Q: The target is the AraC effector-binding domain-containing protein from Brevibacterium.

Target sequence: MKFPDCVIKELPAERIIGTTVLLGEPPFDTSEIGPLSGKVAGQIIAAGGDLDVGVGLYSDSEAGTEVTCGYRMNSADGNGLNTTGPTSTELDTIELPPCTAATLIHEGSMSRIGASWQHLSEWCLNQGYSLNGPCREIYLEEDDGDGSDWVVELQQPITR

Starting minibinder: SNLLVLYIVQRYFGDYFKSARKKGNNFEFVFVTDDGEEKTLIVKDQSKDEILREVFDFVKEIQ

Modelled complex:
Amino acid sequence: MKFPDCVIKELPAERIIGTTVLLGEPPFDTSEIGPLSGKVAGQIIAAGGDLDVGVGLYSDSEAGTEVTCGYRMNSADGNGLNTTGPTSTELDTIELPPCTAATLIHEGSMSRIGASWQHLSEWCLNQGYSLNGPCREIYLEEDDGDGSDWVVELQQPITR
Amino acid sequence: SNLLVLYIVQRYFGDYFKSARKKGNNFEFVFVTDDGEEKTLIVKDQSKDEILREVFDFVKEIQ
Repeated sequence: MKFPDCVIKELPAERIIGTTVLLGEPPFDTSEIGPLSGKVAGQIIAAGGDLDVGVGLYSDSEAGTEVTCGYRMNSADGNGLNTTGPTSTELDTIELPPCTAATLIHEGSMSRIGASWQHLSEWCLNQGYSLNGPCREIYLEEDDGDGSDWVVELQQPITR
Repeated sequence: SNLLVLYIVQRYFGDYFKSARKKGNNFEFVFVTDDGEEKTLIVKDQSKDEILREVFDFVKEIQ
């Protein structure tokens, strides 16, 4: 099993529009995440927005793990985009601060993304970093077929 | 609070993960090997990074 190199990046501040759900007690059922991402995309388009790159956020708190299914906002498109349309899903704007992150490019099936996260997080600990949140997945290339040909940048915020 | 570790282990170790819970002053993690065996790790309450390191070492050992 080979993994790509882990790369340290300085991530800029960015803005995400999407929907956040609280996962339950472990083990989590993640089967709803893909459908939720599709719903979010449809709502953005219906509100007159433009889809840039998809972003998944994973935030942990004493209440549990929250996952955000969203899309990066272009600064020109983000102003005033606020919908509470007829669907049950509401869009929120999430502001992400700049941070230092360890990153890894996952290529392949989404079903194997967990192995890539494990490699990245272990690499961080071996380098002496602390693992911070929220973790980010940047969906650089989506596979609408059988889900085997994704390209995802994993971003693990770190400190020393 | 170190209770966060109960929620994040599945994200980092999902291929092997079965369950996590707090058990007294300790955390109990249950993993399943490729052969279907259940393996249990008990770790004391300590920093998040220390707990994660113990889980990494354990998962590597049971492979």

A: All structures here are computer models, and the effects on binding are predicted from their interfaces rather than measured.

Q: What does F17L do in the binder's loop?

A: Predicted affinity falls. Binder Phe17 rests against the target's Pro26 and Pro27, whereas the leucine mutant has no reliable placement. Aromatic faces stack well on proline rings, which leucine probably cannot imitate.

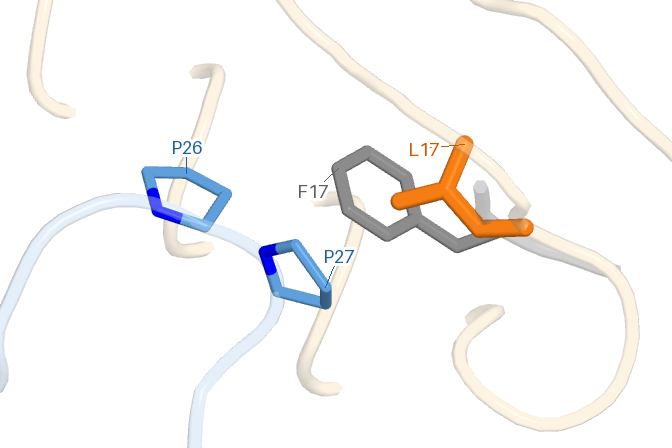
F17L beside target Pro26 and Pro27, with the old side chain gray, the new one orange and target residues blue. Only one of the repeated predictions is pictured each time, with dashes for its possible hydrogen bonds; the text goes by what most predictions agree on, which may be fewer bonds.

Q: And F13R, in the same loop?

A: Predicted affinity stays about level. Binder Phe13 lies against target Gln118, but the model cannot place the arginine mutant with confidence, so any replacement contact is unknown. The starting sequence remains the working design.

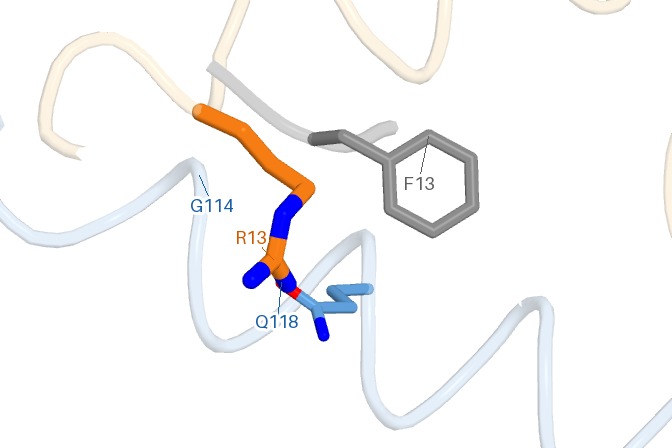
F13R overlaid on the earlier pose, with target Gly114 and Gln118.

Q: What about F56W, in the binder's second helix?

A: It lowers predicted affinity. Binder Phe56 nestles among Gln118, Ser121, Glu122 and Leu125 on a target helix. With tryptophan the pose becomes uncertain, perhaps because the double ring is too large for that spot.

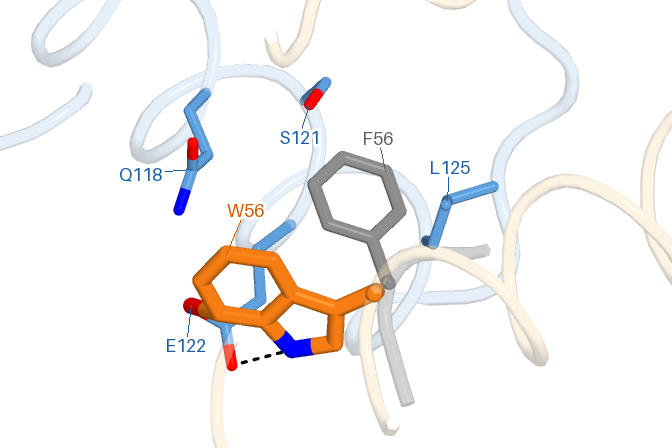
F56W with target Gln118, Ser121, Glu122 and Leu125.

Q: How does S1F fare at the binder's N-terminus?

A: Predicted affinity drops. Binder Ser1 only grazes target Glu62, and no dependable pose emerges for the mutant. A greasy ring may be poorly suited to this acidic loop.

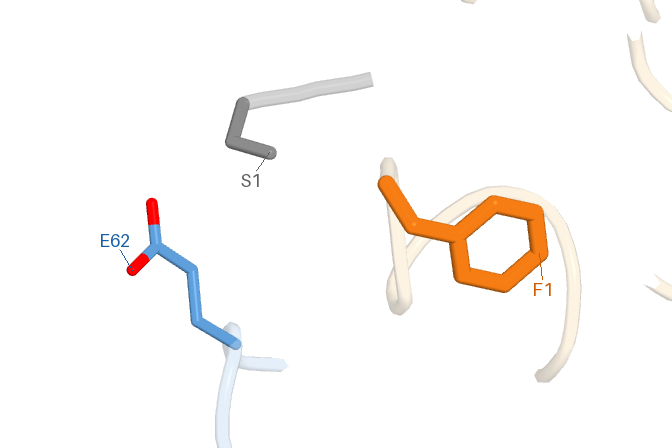
S1F overlaid on the earlier pose, near target Glu62.

Q: What happens with D15P, in the binder's loop?

A: There is little change in predicted affinity. Binder Asp15 brushes target Ser111 and Ala115, so it seems to have little to lose in this pose. Proline removes a charge and restricts the backbone, but the mutant's contacts are unresolved.

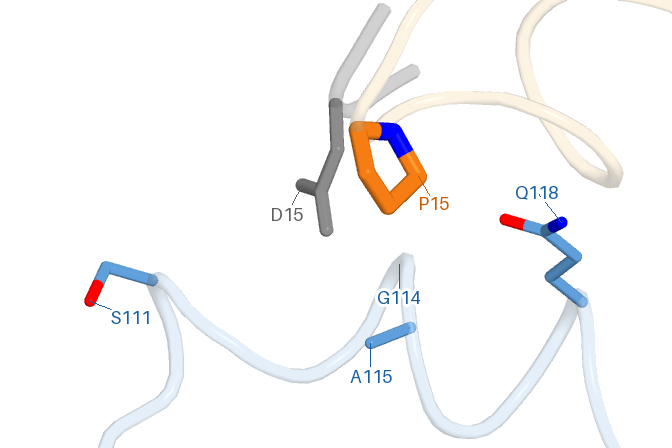
D15P with target Ser111, Gly114, Ala115 and Gln118.

Q: And R53S, in the second helix?

A: Predicted affinity holds steady. Binder Arg53 hydrogen-bonds to target Asn126, while serine just skims target Leu125. The binder also shifts: its Leu3 meets target Gly64, and its Leu4 trades target Ser61 for Ser59 and a backbone hydrogen bond to Asp60. Binder Tyr7 leaves target Pro26 and Gly64. Gains and losses may cancel, and the mutation is not kept.

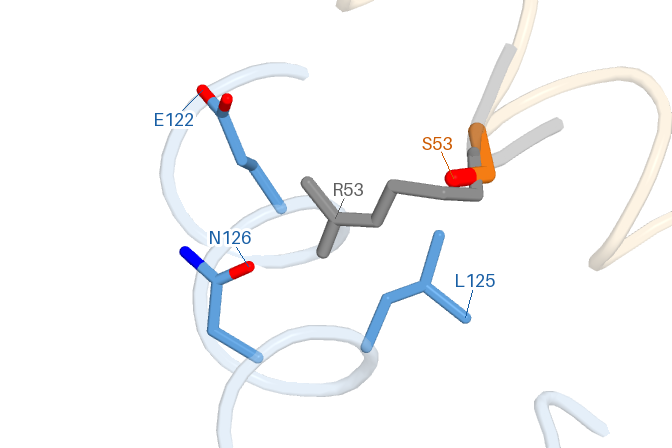
R53S with target Glu122, Leu125 and Asn126.

Q: What does F13V give?

A: About the same predicted affinity. Valine makes only glancing contact with target Gly114 and Gln118, where binder Phe13 leaned on Gln118. Meanwhile, binder Tyr7 reaches target Glu25, and binder Tyr12 and Arg53 hydrogen-bond to the backbones of target Gln118 and Leu125, respectively. With arginine also neutral here, the ring appears dispensable, though the working design retains it.

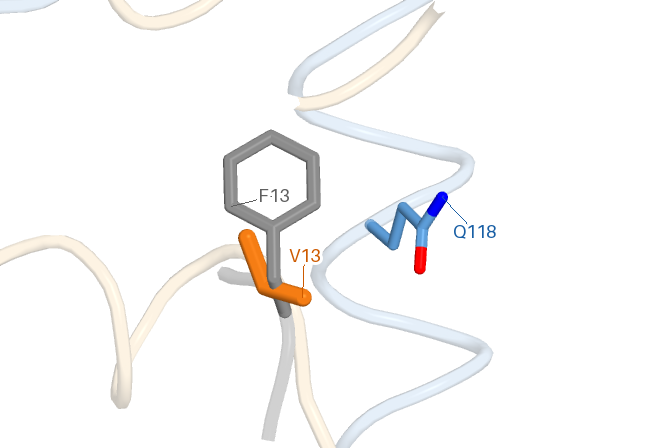
F13V beside target Gln118.

Q: What about S1R?

A: Predicted affinity declines. Arginine might be expected to pair with target Glu62, which binder Ser1 hardly reaches, but the mutant's placement is too uncertain to show that. Phenylalanine also does worse, suggesting that this position prefers a small residue.

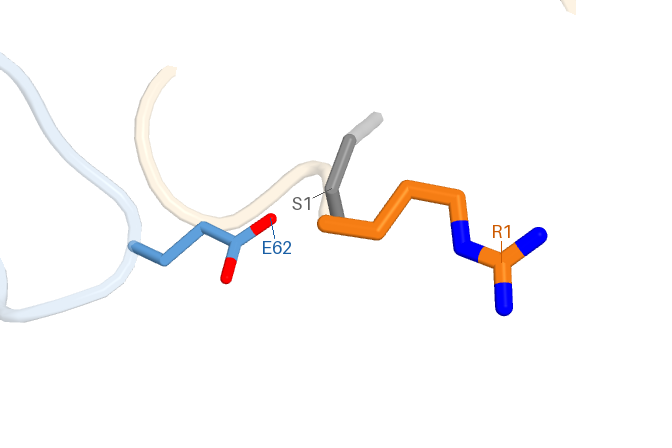
S1R overlaid on the earlier pose, near target Glu62.

Q: How does L4I do in the binder's first helix?

A: Predicted affinity rises, and this mutant becomes the working design. Isoleucine sits against target Asp60 and Ser61 just as leucine does, and binder Leu3 gains contact with target Glu62. Branching closer to the backbone may fit this stretch more snugly while keeping the same size and nonpolar character.

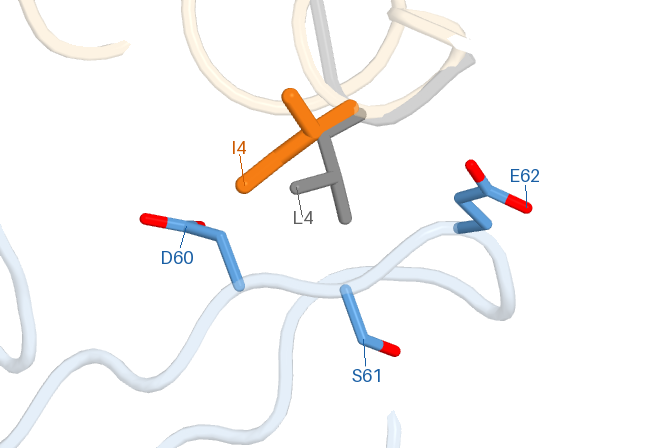
L4I with target Asp60, Ser61 and Glu62.

Q: And L6F, along the same helix?

A: Predicted affinity falls sharply. Binder Leu6 has only a light touch on target Pro26, and the phenylalanine mutant yields no trustworthy pose. The rigid ring may crowd the target loop, so a nearby proline is no guarantee that an aromatic will help.

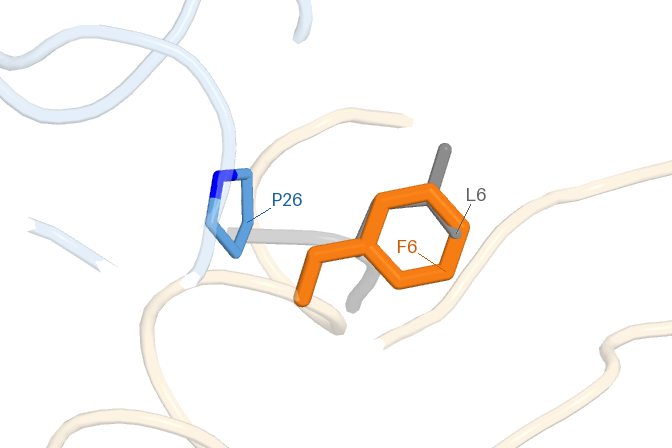
L6F overlaid on the earlier pose, near target Pro26.

Q: What does G14D do in the binder's loop?

A: It brings a large rise in predicted affinity and joins L4I in the working design. Neither glycine nor aspartate keeps a steady contact with the target, but the binder repositions. Its Leu3 moves from target Glu62 to Gly64, and its Tyr7 leaves target Pro26. Binder Ile4 exchanges target Ser61 for Ser59 and adds a backbone hydrogen bond to target Asp60.

Aspartate is less flexible than glycine and may steady the loop. R53S makes a similar shift with no predicted benefit, so these contacts alone do not explain the gain.

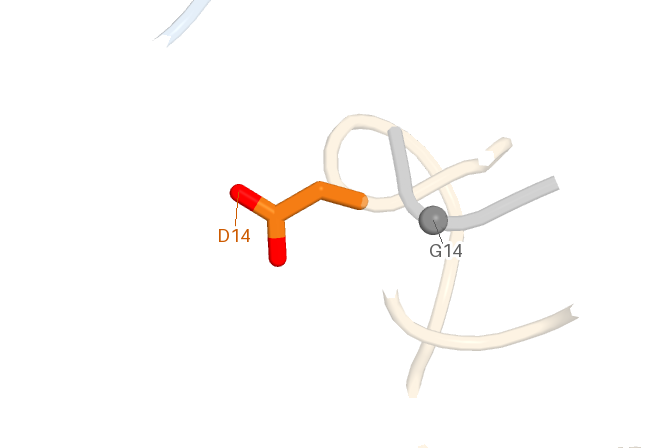
G14D, with no target residue close enough to be drawn.

Q: What about I8M, in the first helix?

A: Predicted affinity goes up, so Met8 is carried forward. In the current pose, neither binder Ile8 nor its replacement touches the target consistently, leaving the result unexplained by contacts. Methionine generally suits helices better than isoleucine and might help the binder hold its shape.

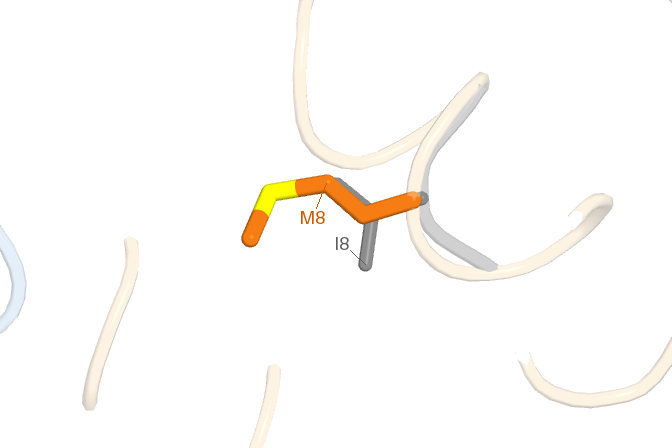
I8M, with no target residue near enough to be shown.

Q: And R11L, further along that helix?

A: Predicted affinity is essentially unchanged. Binder Arg11 lies against target Tyr58 and forms a salt bridge with target Glu137. Leucine gives up both and settles against target Gly114 and Trp117. Nonpolar contact apparently compensates for the lost charge pair, and arginine stays in the working design.

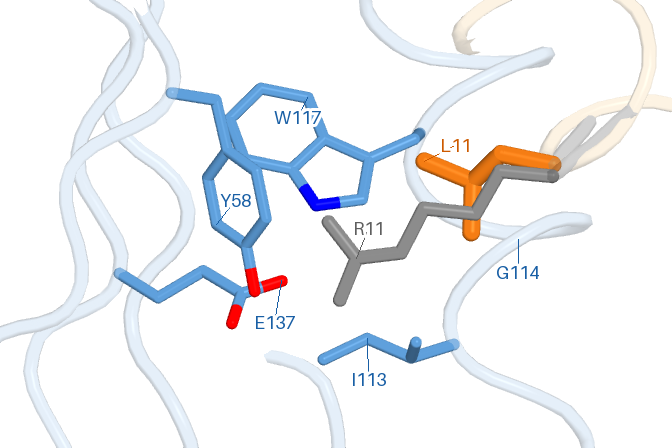
R11L with target Tyr58, Ile113, Gly114, Trp117 and Glu137.

Q: How does I4K fare?

A: Predicted affinity drops steeply. Binder Ile4 contacts target Ser59, Asp60 and Thr65, with its backbone hydrogen-bonded to Asp60. Lysine lies against target Asp60 and Ser61, without that bond or a salt bridge. As the pose shifts, binder Tyr7 gains target Pro26, Ala63 and Gly64, but binder Leu3 loses target Gly64 and binder Leu6 loses target Pro26 and Phe28. Compact nonpolar shape seems to matter more here than an opposite charge.

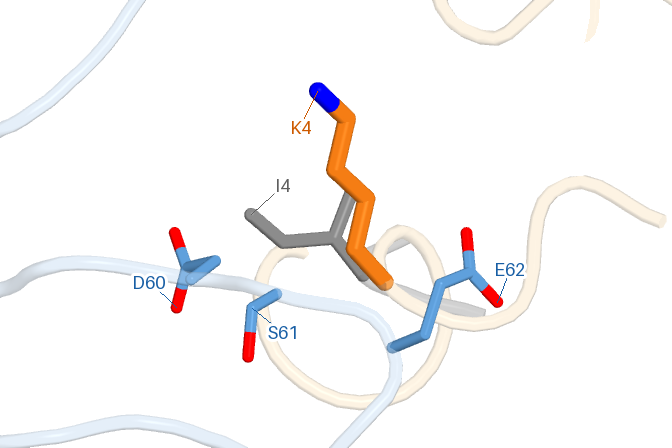
I4K with target Asp60, Ser61 and Glu62, the old binder overlaid on the new pose.

Q: What happens with Y12R, in the first helix?

A: The mutation reduces predicted affinity. Binder Tyr12 lies along target Trp117, Gln118 and Ser121, hydrogen-bonding to Ser121. Arginine preserves much of this and adds a backbone hydrogen bond to Gln118, while binder Arg11 and Ala20 reach target Trp117 and Pro26, respectively. However, binder Lys48 loses its contact and hydrogen bond with target Leu131, and binder Asp49 leaves target Leu125. The tyrosine ring may help keep the second helix seated.

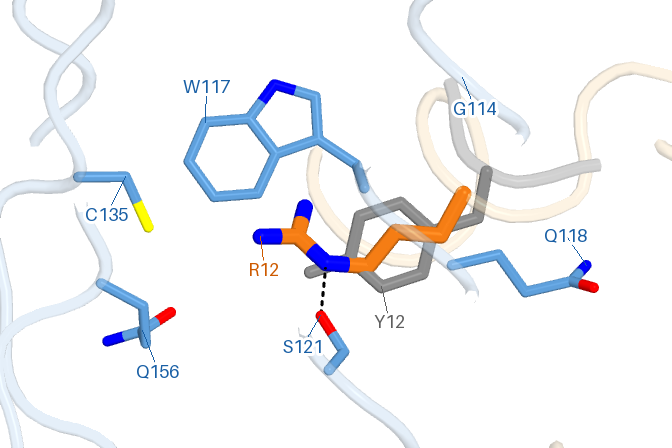
Y12R with target Gly114, Trp117, Gln118, Ser121, Cys135 and Gln156.

Q: And Q10S, also in the first helix?

A: Down goes the predicted affinity. Binder Gln10 touches target Pro27 and Phe28 and hydrogen-bonds to the Phe28 backbone. Serine, probably too short for that bond, retains only the contact with Phe28. Binder Ile4 also loses target Thr65, binder Leu6 loses target Phe28, and binder Phe17 slides from target Pro27 to Pro26.

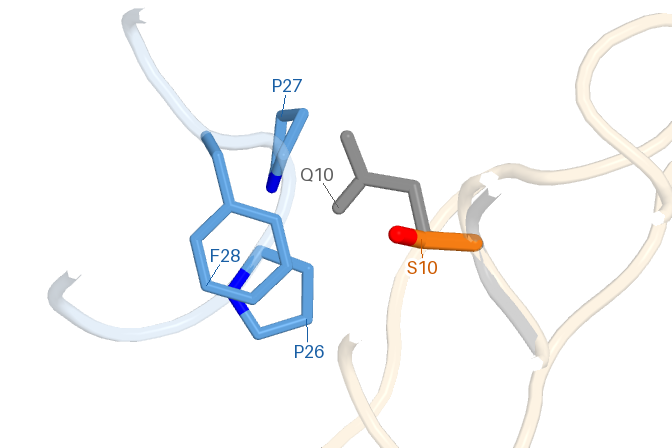
Q10S with target Pro26, Pro27 and Phe28.

Q: What does N2H do near the binder's N-terminus?

A: Predicted affinity hardly moves. Asparagine and histidine both just brush target Asp60, suggesting that this position contributes little. The working design keeps Asn2.

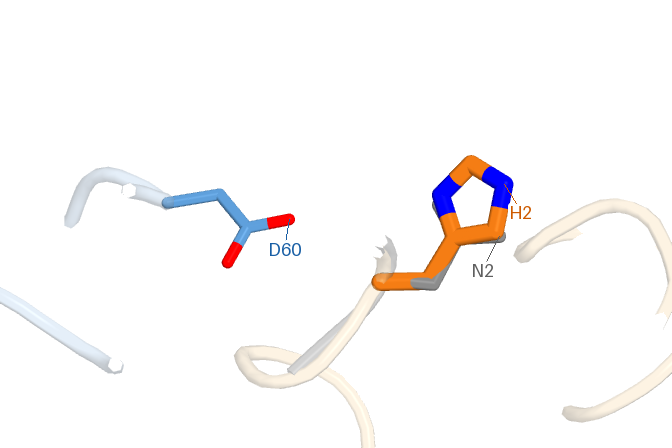
N2H beside target Asp60.

Q: Which design comes out best overall?

A: The one carrying L4I, I8M and G14D. Its predicted affinity is far above that of the starting design, and its interface is modelled with confidence.

Final sequence: SNLIVLYMVQRYFDDYFKSARKKGNNFEFVFVTDDGEEKTLIVKDQSKDEILREVFDFVKEIQ

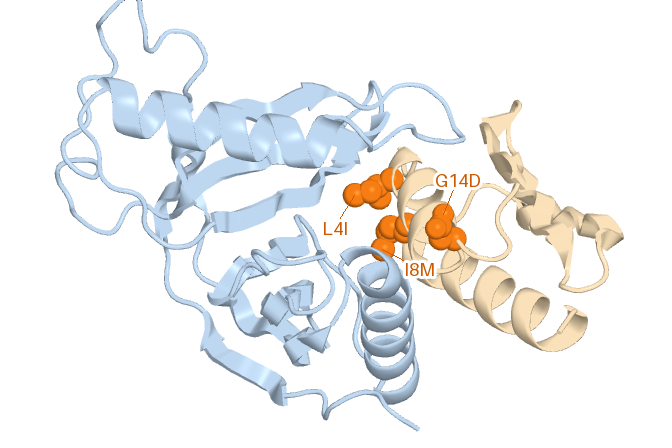
The whole final complex, with the target pale blue, the binder pale orange and side chains that differ from the start as orange spheres.

Q: So what does this target want from a binder?

A: Along the first helix, the predictions favor compact, nonpolar Ile4 against target Ser59, Asp60 and Thr65. The target's Pro26 to Phe28 loop suits the binder's modestly sized Leu6, aromatic Phe17, and Gln10, which is long enough to hydrogen-bond to its backbone. Binder Tyr7 also contacts target Leu23, Phe28, Tyr58 and Thr65, though no mutant tests it.

Against the target helix spanning Trp117 to Leu125, the predictions favor the single aromatic rings of binder Tyr12 and Phe56. Polar contacts complete the model: binder Lys48 and Asp49 hydrogen-bond to the target's Ser130 and Leu131 stretch, while binder Asp15 and Lys60 pair with target Arg112 and Glu122, respectively. Their individual worth in this pose is untested. Binder position 11 accepts either arginine or leucine, and positions 2, 13 and 53 look tolerant. Binder Asp14 and Met8 are favored despite lacking steady target contacts, possibly through effects on the binder's own shape.

The predictions argue against extra bulk at binder positions 1, 6 and 56, shorter or nonaromatic replacements such as serine at 10 and leucine at 17, and positive side chains at 4 and 12.